The target is bacterial tRNA(Ile)-lysidine synthase, an enzyme that modifies the anticodon of an isoleucine tRNA. The site is a largely nonpolar surface formed by helix, strand and loop residues, with a few charged side chains among them.

The target sequence, which may represent a single domain, is: MQFGRFRVAARLARCQGPASVAEPALARDRLPATLTVRSWRPGDRIRPLGLGGTKTLQDVFTDAKVPRALRAELPVVEAAGEIAWVAGVCVSERFAARPREPAVVLSARLARGDGDSAEG

The starting binder is a 116-residue nanobody (VHH): EVQLQASGGGLVQAGGSLRLSCAASRSISDALFLGWYRQAPGKQRELVASILSDGKTKYPDSVKGRFAISRDNAENTVYLQMNSLKPEDTAVYYCNTYYLGEGSFWGQGTQVTVSS

Predicted starting complex, target first:
Amino acid sequence: MQFGRFRVAARLARCQGPASVAEPALARDRLPATLTVRSWRPGDRIRPLGLGGTKTLQDVFTDAKVPRALRAELPVVEAAGEIAWVAGVCVSERFAARPREPAVVLSARLARGDGDSAEG
Amino acid sequence: EVQLQASGGGLVQAGGSLRLSCAASRSISDALFLGWYRQAPGKQRELVASILSDGKTKYPDSVKGRFAISRDNAENTVYLQMNSLKPEDTAVYYCNTYYLGEGSFWGQGTQVTVSS
């Protein structure tokens, strides 16, 4: 799936360890059939894994020192109206898989412009 | 881990020019953000130029038209061309990269001193 300059992908796997913000493992049994990829919006909130509470995405970006110019370009993955992942920045504890759980592993990479820009 | 080495600073008279370089220890072609910040003594670090993966650049009003950021992916180097320098541009200049999932990396900085 394309989102701006990113290729966002999902694969089935069994969670092998602690959650990664780069390739999070989300518990398969807690996800809806479809996920939404969008830009963040003012007022968006997430429950960051390991924090014990909620934060606005404004605070998440500030605390993670995400450059302001990037914030609107980062993929935000939403599951059933709740934010599950901010690509490379934050994983929601509500969806993070435990070790050995069946999981959906997400990734986001810059699209290189090679060979994938058209259906053929 | 990315190591960044900024260079090209020095003493220059007002109205002069300098070009800063920032050499990265790994490819910058995958960086989402490349930027130059500066910090004067007793002040907060401020962004003075950025370039995104799509080539878009941004500058604050204080340097717009005088500073230009560029990148050379083959040399893994980011540049800051600074023209029409003013004494208020005196600061330590830092380069910065952001990689998805790895976060920000910072150089040690290079001193720029603009005398009147």

Residues are numbered sequentially along each chain, not by an antibody scheme. All structures and effects on binding described here are computational predictions, not measurements.

In the starting design, binder L32 and F33 in CDR1 both rest on target L70, with L32 also reaching target F6 and L110, and F33 reaching target P67. In CDR2, binder S53 and D54 meet target R5. In CDR3, binder Y98 covers target V66, P67 and L70, while binder L100 lies against target A87, G88 and A108. Each candidate adds one binder mutation to the best design so far and is compared with it.

The first candidate, L52N in CDR2, is a poorer predicted binder than the starting design. The leucine only grazes target A69, L70 and E73, and the asparagine makes similarly marginal contact with target R5 and E73. Such light contacts explain little, although a polar amide may be a less suitable neighbor for the nonpolar part of the target helix.

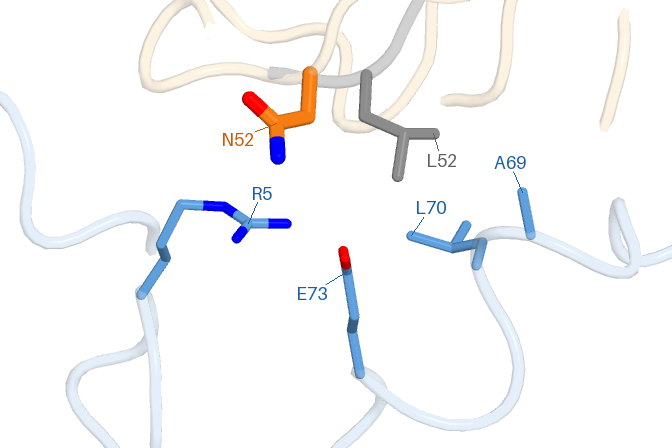
L52N is shown near target R5, A69, L70 and E73, with the old side chain in gray, the new one in orange and target residues in blue. Each close-up shows one of several predicted models, with close polar atoms joined by dashes; some don't hold up in repeat predictions, and the text doesn't count them.

Y98F, in CDR3, is predicted to weaken binding. The tyrosine lies against target V66, P67 and L70, whereas the phenylalanine cannot be placed reliably. Only the hydroxyl is removed, which suggests that it contributes, but the uncertain structure does not show how.

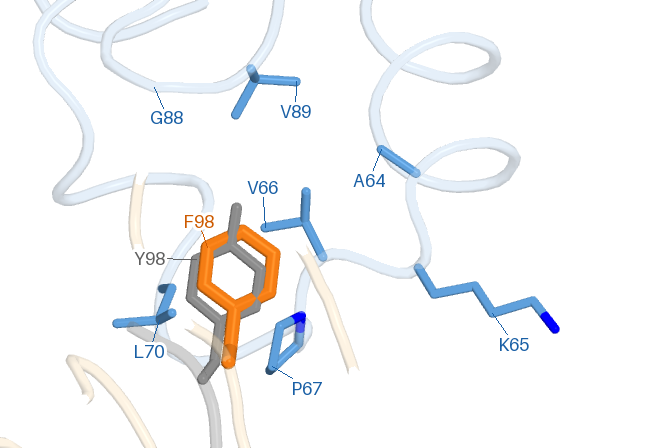
Y98F is shown with the surrounding target residues, including V66, P67 and L70.

The CDR1 mutation F33I ranks worse. Isoleucine keeps the contact with target P67 but no longer reaches target L70, and binder Y98 loses its contact with target V66. A flat ring may support this part of the interface better than a shorter, branched side chain.

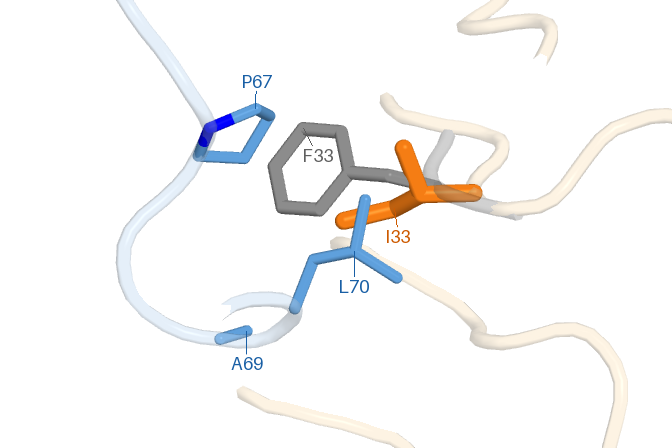
F33I is shown beside target P67, A69 and L70.

With K56Y in CDR2, the nanobody is a much poorer predicted binder. The lysine has no consistent contact with the target, and the position of the tyrosine is uncertain, so the contacts do not account for the loss. The starting design remains the best design so far.

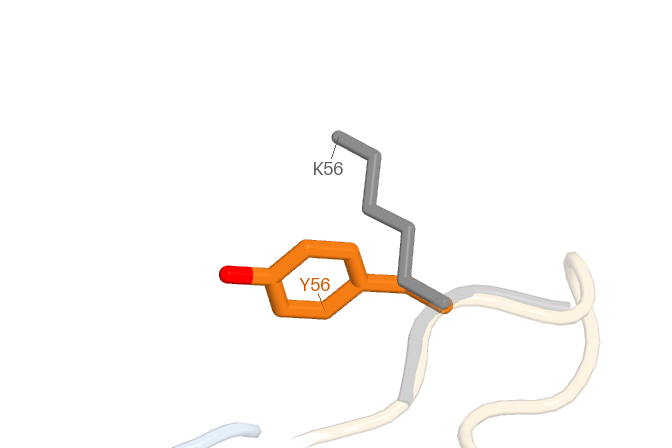
K56Y is overlaid on the pose of the earlier design, with no target residue near enough to draw.

S53F, also in CDR2, is predicted to strengthen binding. The serine forms a hydrogen bond with target R5 and touches target L110. Phenylalanine gives up that bond but packs against both residues and extends to target F6, L70 and E73. Burying this broader, mostly nonpolar surface apparently outweighs both the lost hydrogen bond and a lost contact between binder F33 and target L70. S53F is carried forward.

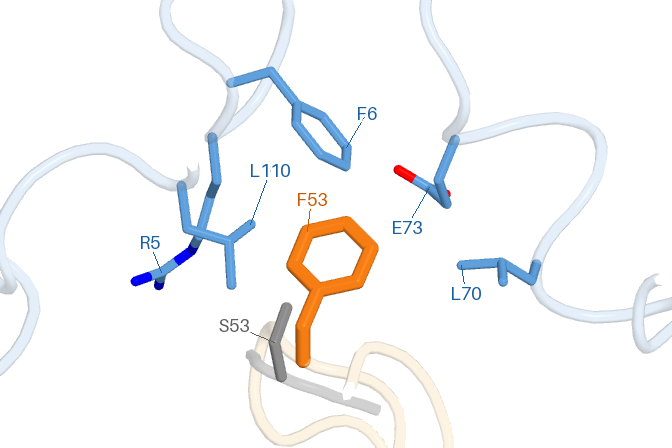
S53F is shown among target R5, F6, L70, E73 and L110.

On the S53F background, F33V ranks worse. The phenylalanine now touches only target P67, whereas valine touches both P67 and L70, and the nanobody shifts on the target. The added contact may reflect a less favorable seating around the smaller side chain rather than a better fit.

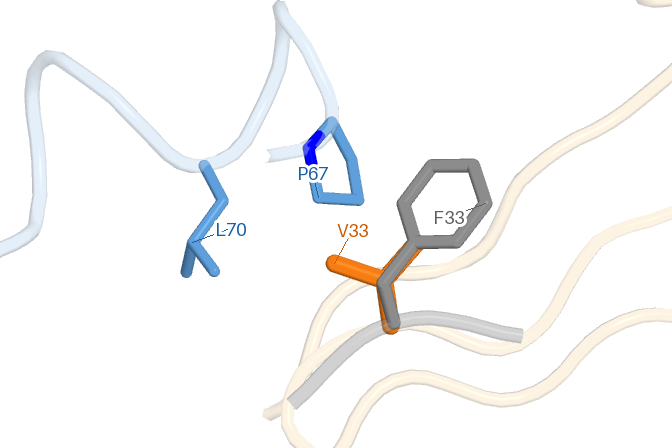
F33V is shown next to target P67 and L70.

F33I, this time in the presence of S53F, is predicted to weaken binding greatly. Like valine, isoleucine contacts target P67 and L70, and the binder changes position. In CDR3, binder Y98 separates from target V66 and binder L100 from target A108. The cost of replacing this ring therefore seems to spread to another loop, and F33 is retained.

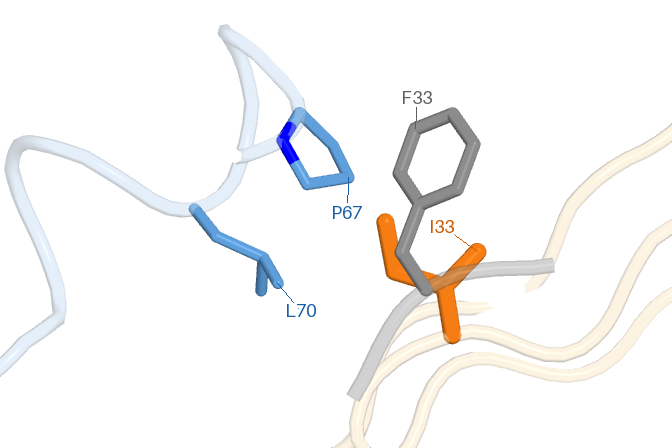
F33I in the S53F design is shown with target P67 and L70.

L100F, in CDR3, gives a better predicted binder. Phenylalanine preserves the leucine's contacts with target A87, G88 and A108 and adds target F6, A22 and W85. The small target residues here probably leave room for a ring that can reach the aromatic side chains nearby. A close approach between two negative charges, binder D54 and target E73, also disappears and may account for part of the gain. S53F+L100F becomes the best design so far.

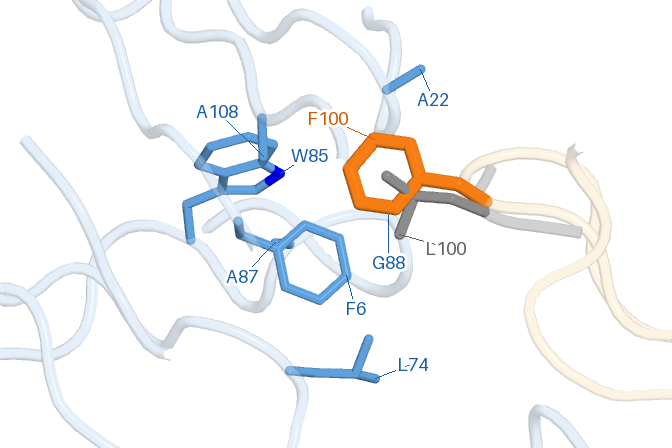
L100F is shown among target F6, A22, L74, W85, A87, G88 and A108.

F33Y leaves predicted binding essentially unchanged. Tyrosine rests on target P67 just as phenylalanine does. Aromatic rings often pack well against proline, and a preference for a ring would explain why tyrosine is tolerated here while valine and isoleucine are not. The hydroxyl brings no evident benefit, and the mutation is not kept.

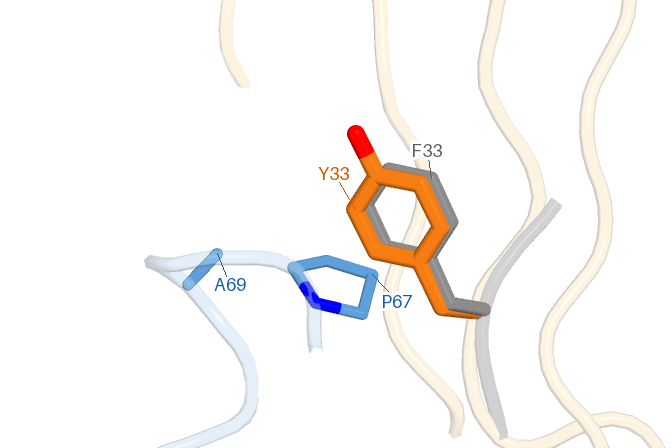
F33Y is shown beside target P67 and A69.

The candidate carrying L52F ranks far worse. In the best design so far, binder L52 sits against target A69 and L70, but phenylalanine retains only A69. Taken with L52N, this suggests that the position suits a nonpolar side chain of moderate size, and that a rigid ring fits poorly against the helix.

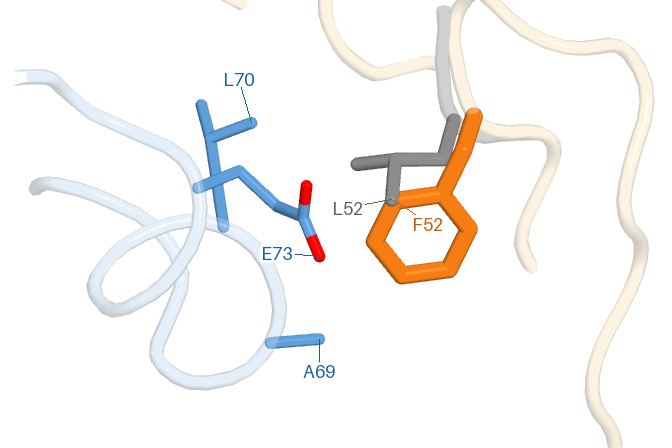
L52F is shown with target A69, L70 and E73.

G101S, in CDR3, ranks about level with the best design so far. Glycine only brushes target V21, A22 and G88, while serine makes firmer contact with A22 and G88. The neighboring binder F100 loses its contact with target W85, so the gain and the loss may cancel. Glycine stays.

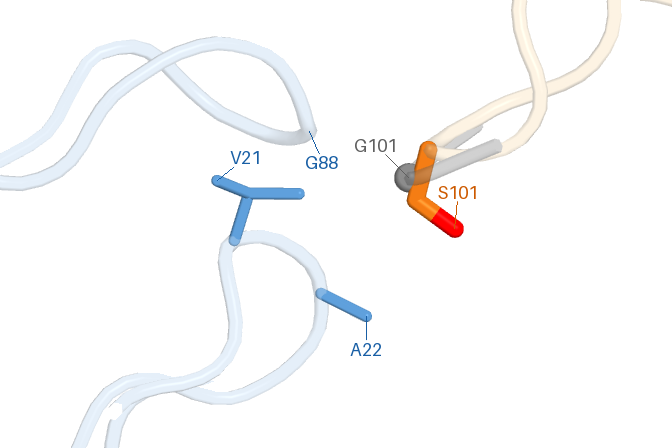
G101S is shown near target V21, A22 and G88.

Y98M is predicted to weaken binding substantially. Where tyrosine spans target V66, P67 and L70, methionine holds only V66. Although methionine is nonpolar, its narrow, flexible chain appears unable to cover the surface that the ring does.

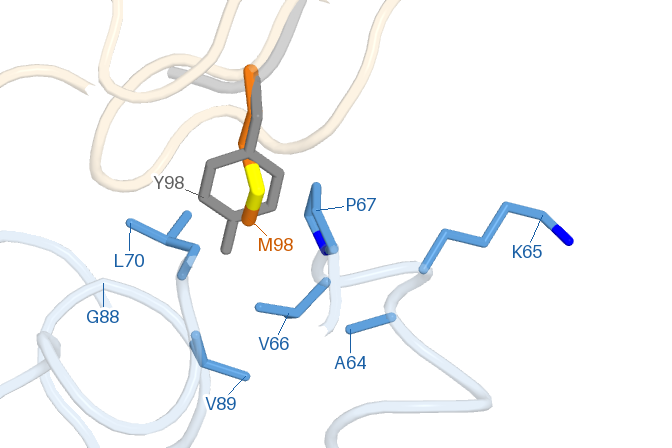
Y98M is shown with target residues including K65, V66, P67 and L70.

G101Y makes the nanobody a far poorer predicted binder. In place of glycine's glancing contacts, tyrosine packs against target A22 and forms a hydrogen bond with the backbone of target A108. However, binder F100 loses target A22 and W85 while gaining target L74, and binder S104 loses its hydrogen bond to the backbone of target K65. Since G101S also loses the W85 contact with little net effect, the wider rearrangement around the bulky ring is the likelier cause.

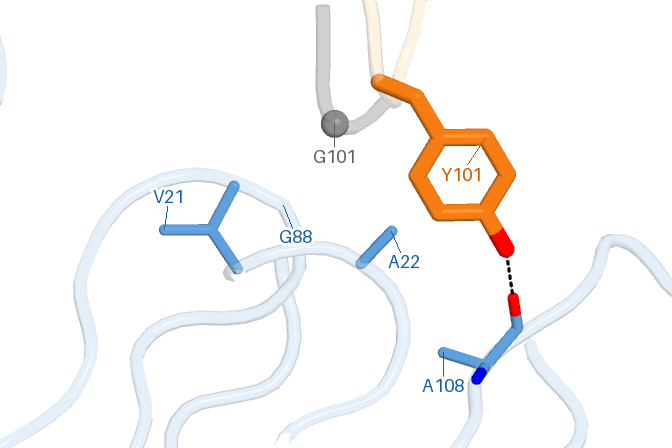
G101Y is shown beside target V21, A22, G88 and A108.

With Y98L, the design ranks far worse. Leucine keeps the contact with target L70 but gives up V66 and P67, and binder D54 again comes close to the like-charged target E73. Leucine and methionine each preserve a different part of the tyrosine's footprint, which supports the inference that the full side chain is needed to span it.

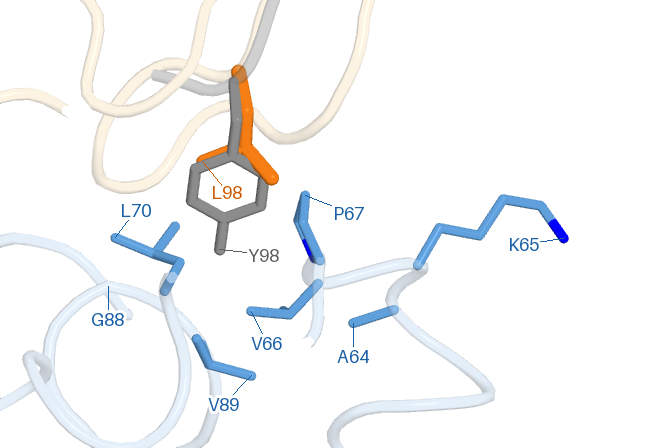
Y98L is shown among target residues including V66, P67, L70 and V89.

F53Y has little effect on predicted binding. Tyrosine maintains the packing against target R5, L70, E73 and L110, loses target F6 and adds a hydrogen bond to E73. The polar gain seems roughly to offset the nonpolar loss, and binder F53 is retained.

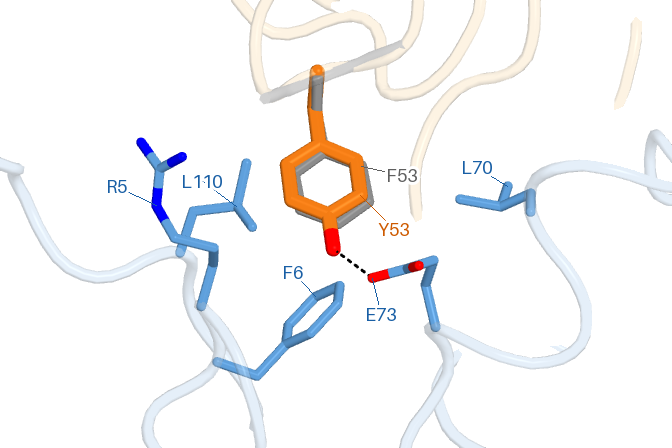
F53Y is shown with target R5, F6, L70, E73 and L110.

L32V, in CDR1, is predicted to weaken binding sharply. Leucine contacts target F6, L70 and L110, whereas the shorter valine no longer reaches F6. Binder F53 and F100 also meet target F6, so the mutation plausibly opens a gap in a shared hydrophobic cluster. Leucine is kept.

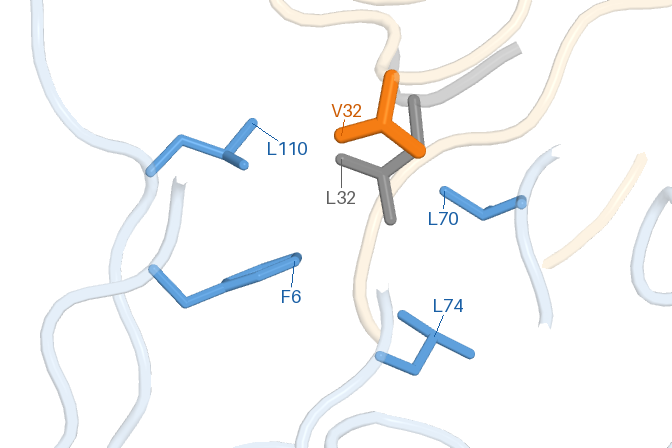
L32V is shown near target F6, L70, L74 and L110.

The best design overall is S53F+L100F, which is a far better predicted binder than the starting nanobody and has a confidently modelled interface.

Its sequence is: EVQLQASGGGLVQAGGSLRLSCAASRSISDALFLGWYRQAPGKQRELVASILFDGKTKYPDSVKGRFAISRDNAENTVYLQMNSLKPEDTAVYYCNTYYFGEGSFWGQGTQVTVSS

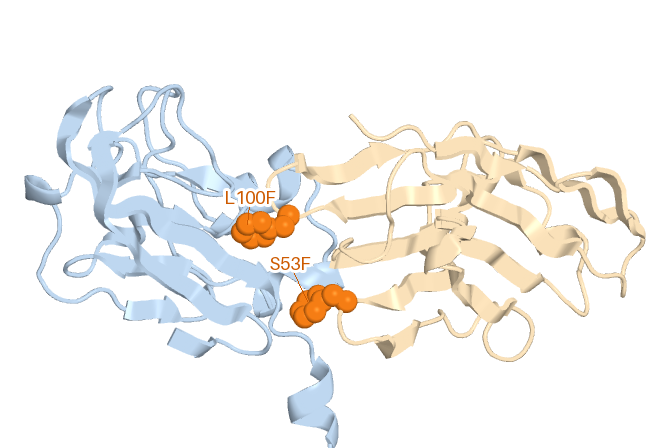
The final complex is shown with the target in pale blue, the binder in pale orange and the S53F+L100F side chains as orange spheres.

For this target, the predictions favor broad nonpolar packing around target F6, P67 and L70. Binder position 53 suits an aromatic ring, either phenylalanine or tyrosine, against target R5, L70, E73 and L110. Binder position 100 favors phenylalanine over leucine, probably because the ring reaches target F6, A22 and W85. Among the residues tried, the rest of the binder interface does best with tyrosine at 98, phenylalanine or tyrosine at 33, leucine at 32 and 52, and glycine or serine at 101. Binder D54 against target R5 and the hydrogen bond from binder S104 to the target K65 backbone complete the modelled interface, although neither position is varied.

The predictions disfavor replacing the rings at binder positions 33 and 98 with aliphatic side chains, removing the Y98 hydroxyl, shortening L32, and placing asparagine or phenylalanine at 52. They also disfavor tyrosine at 101 and, for unclear reasons, at 56. Added bulk or a new hydrogen bond is not enough in itself, and larger side chains appear to help where they extend nonpolar packing while leaving most neighboring contacts intact.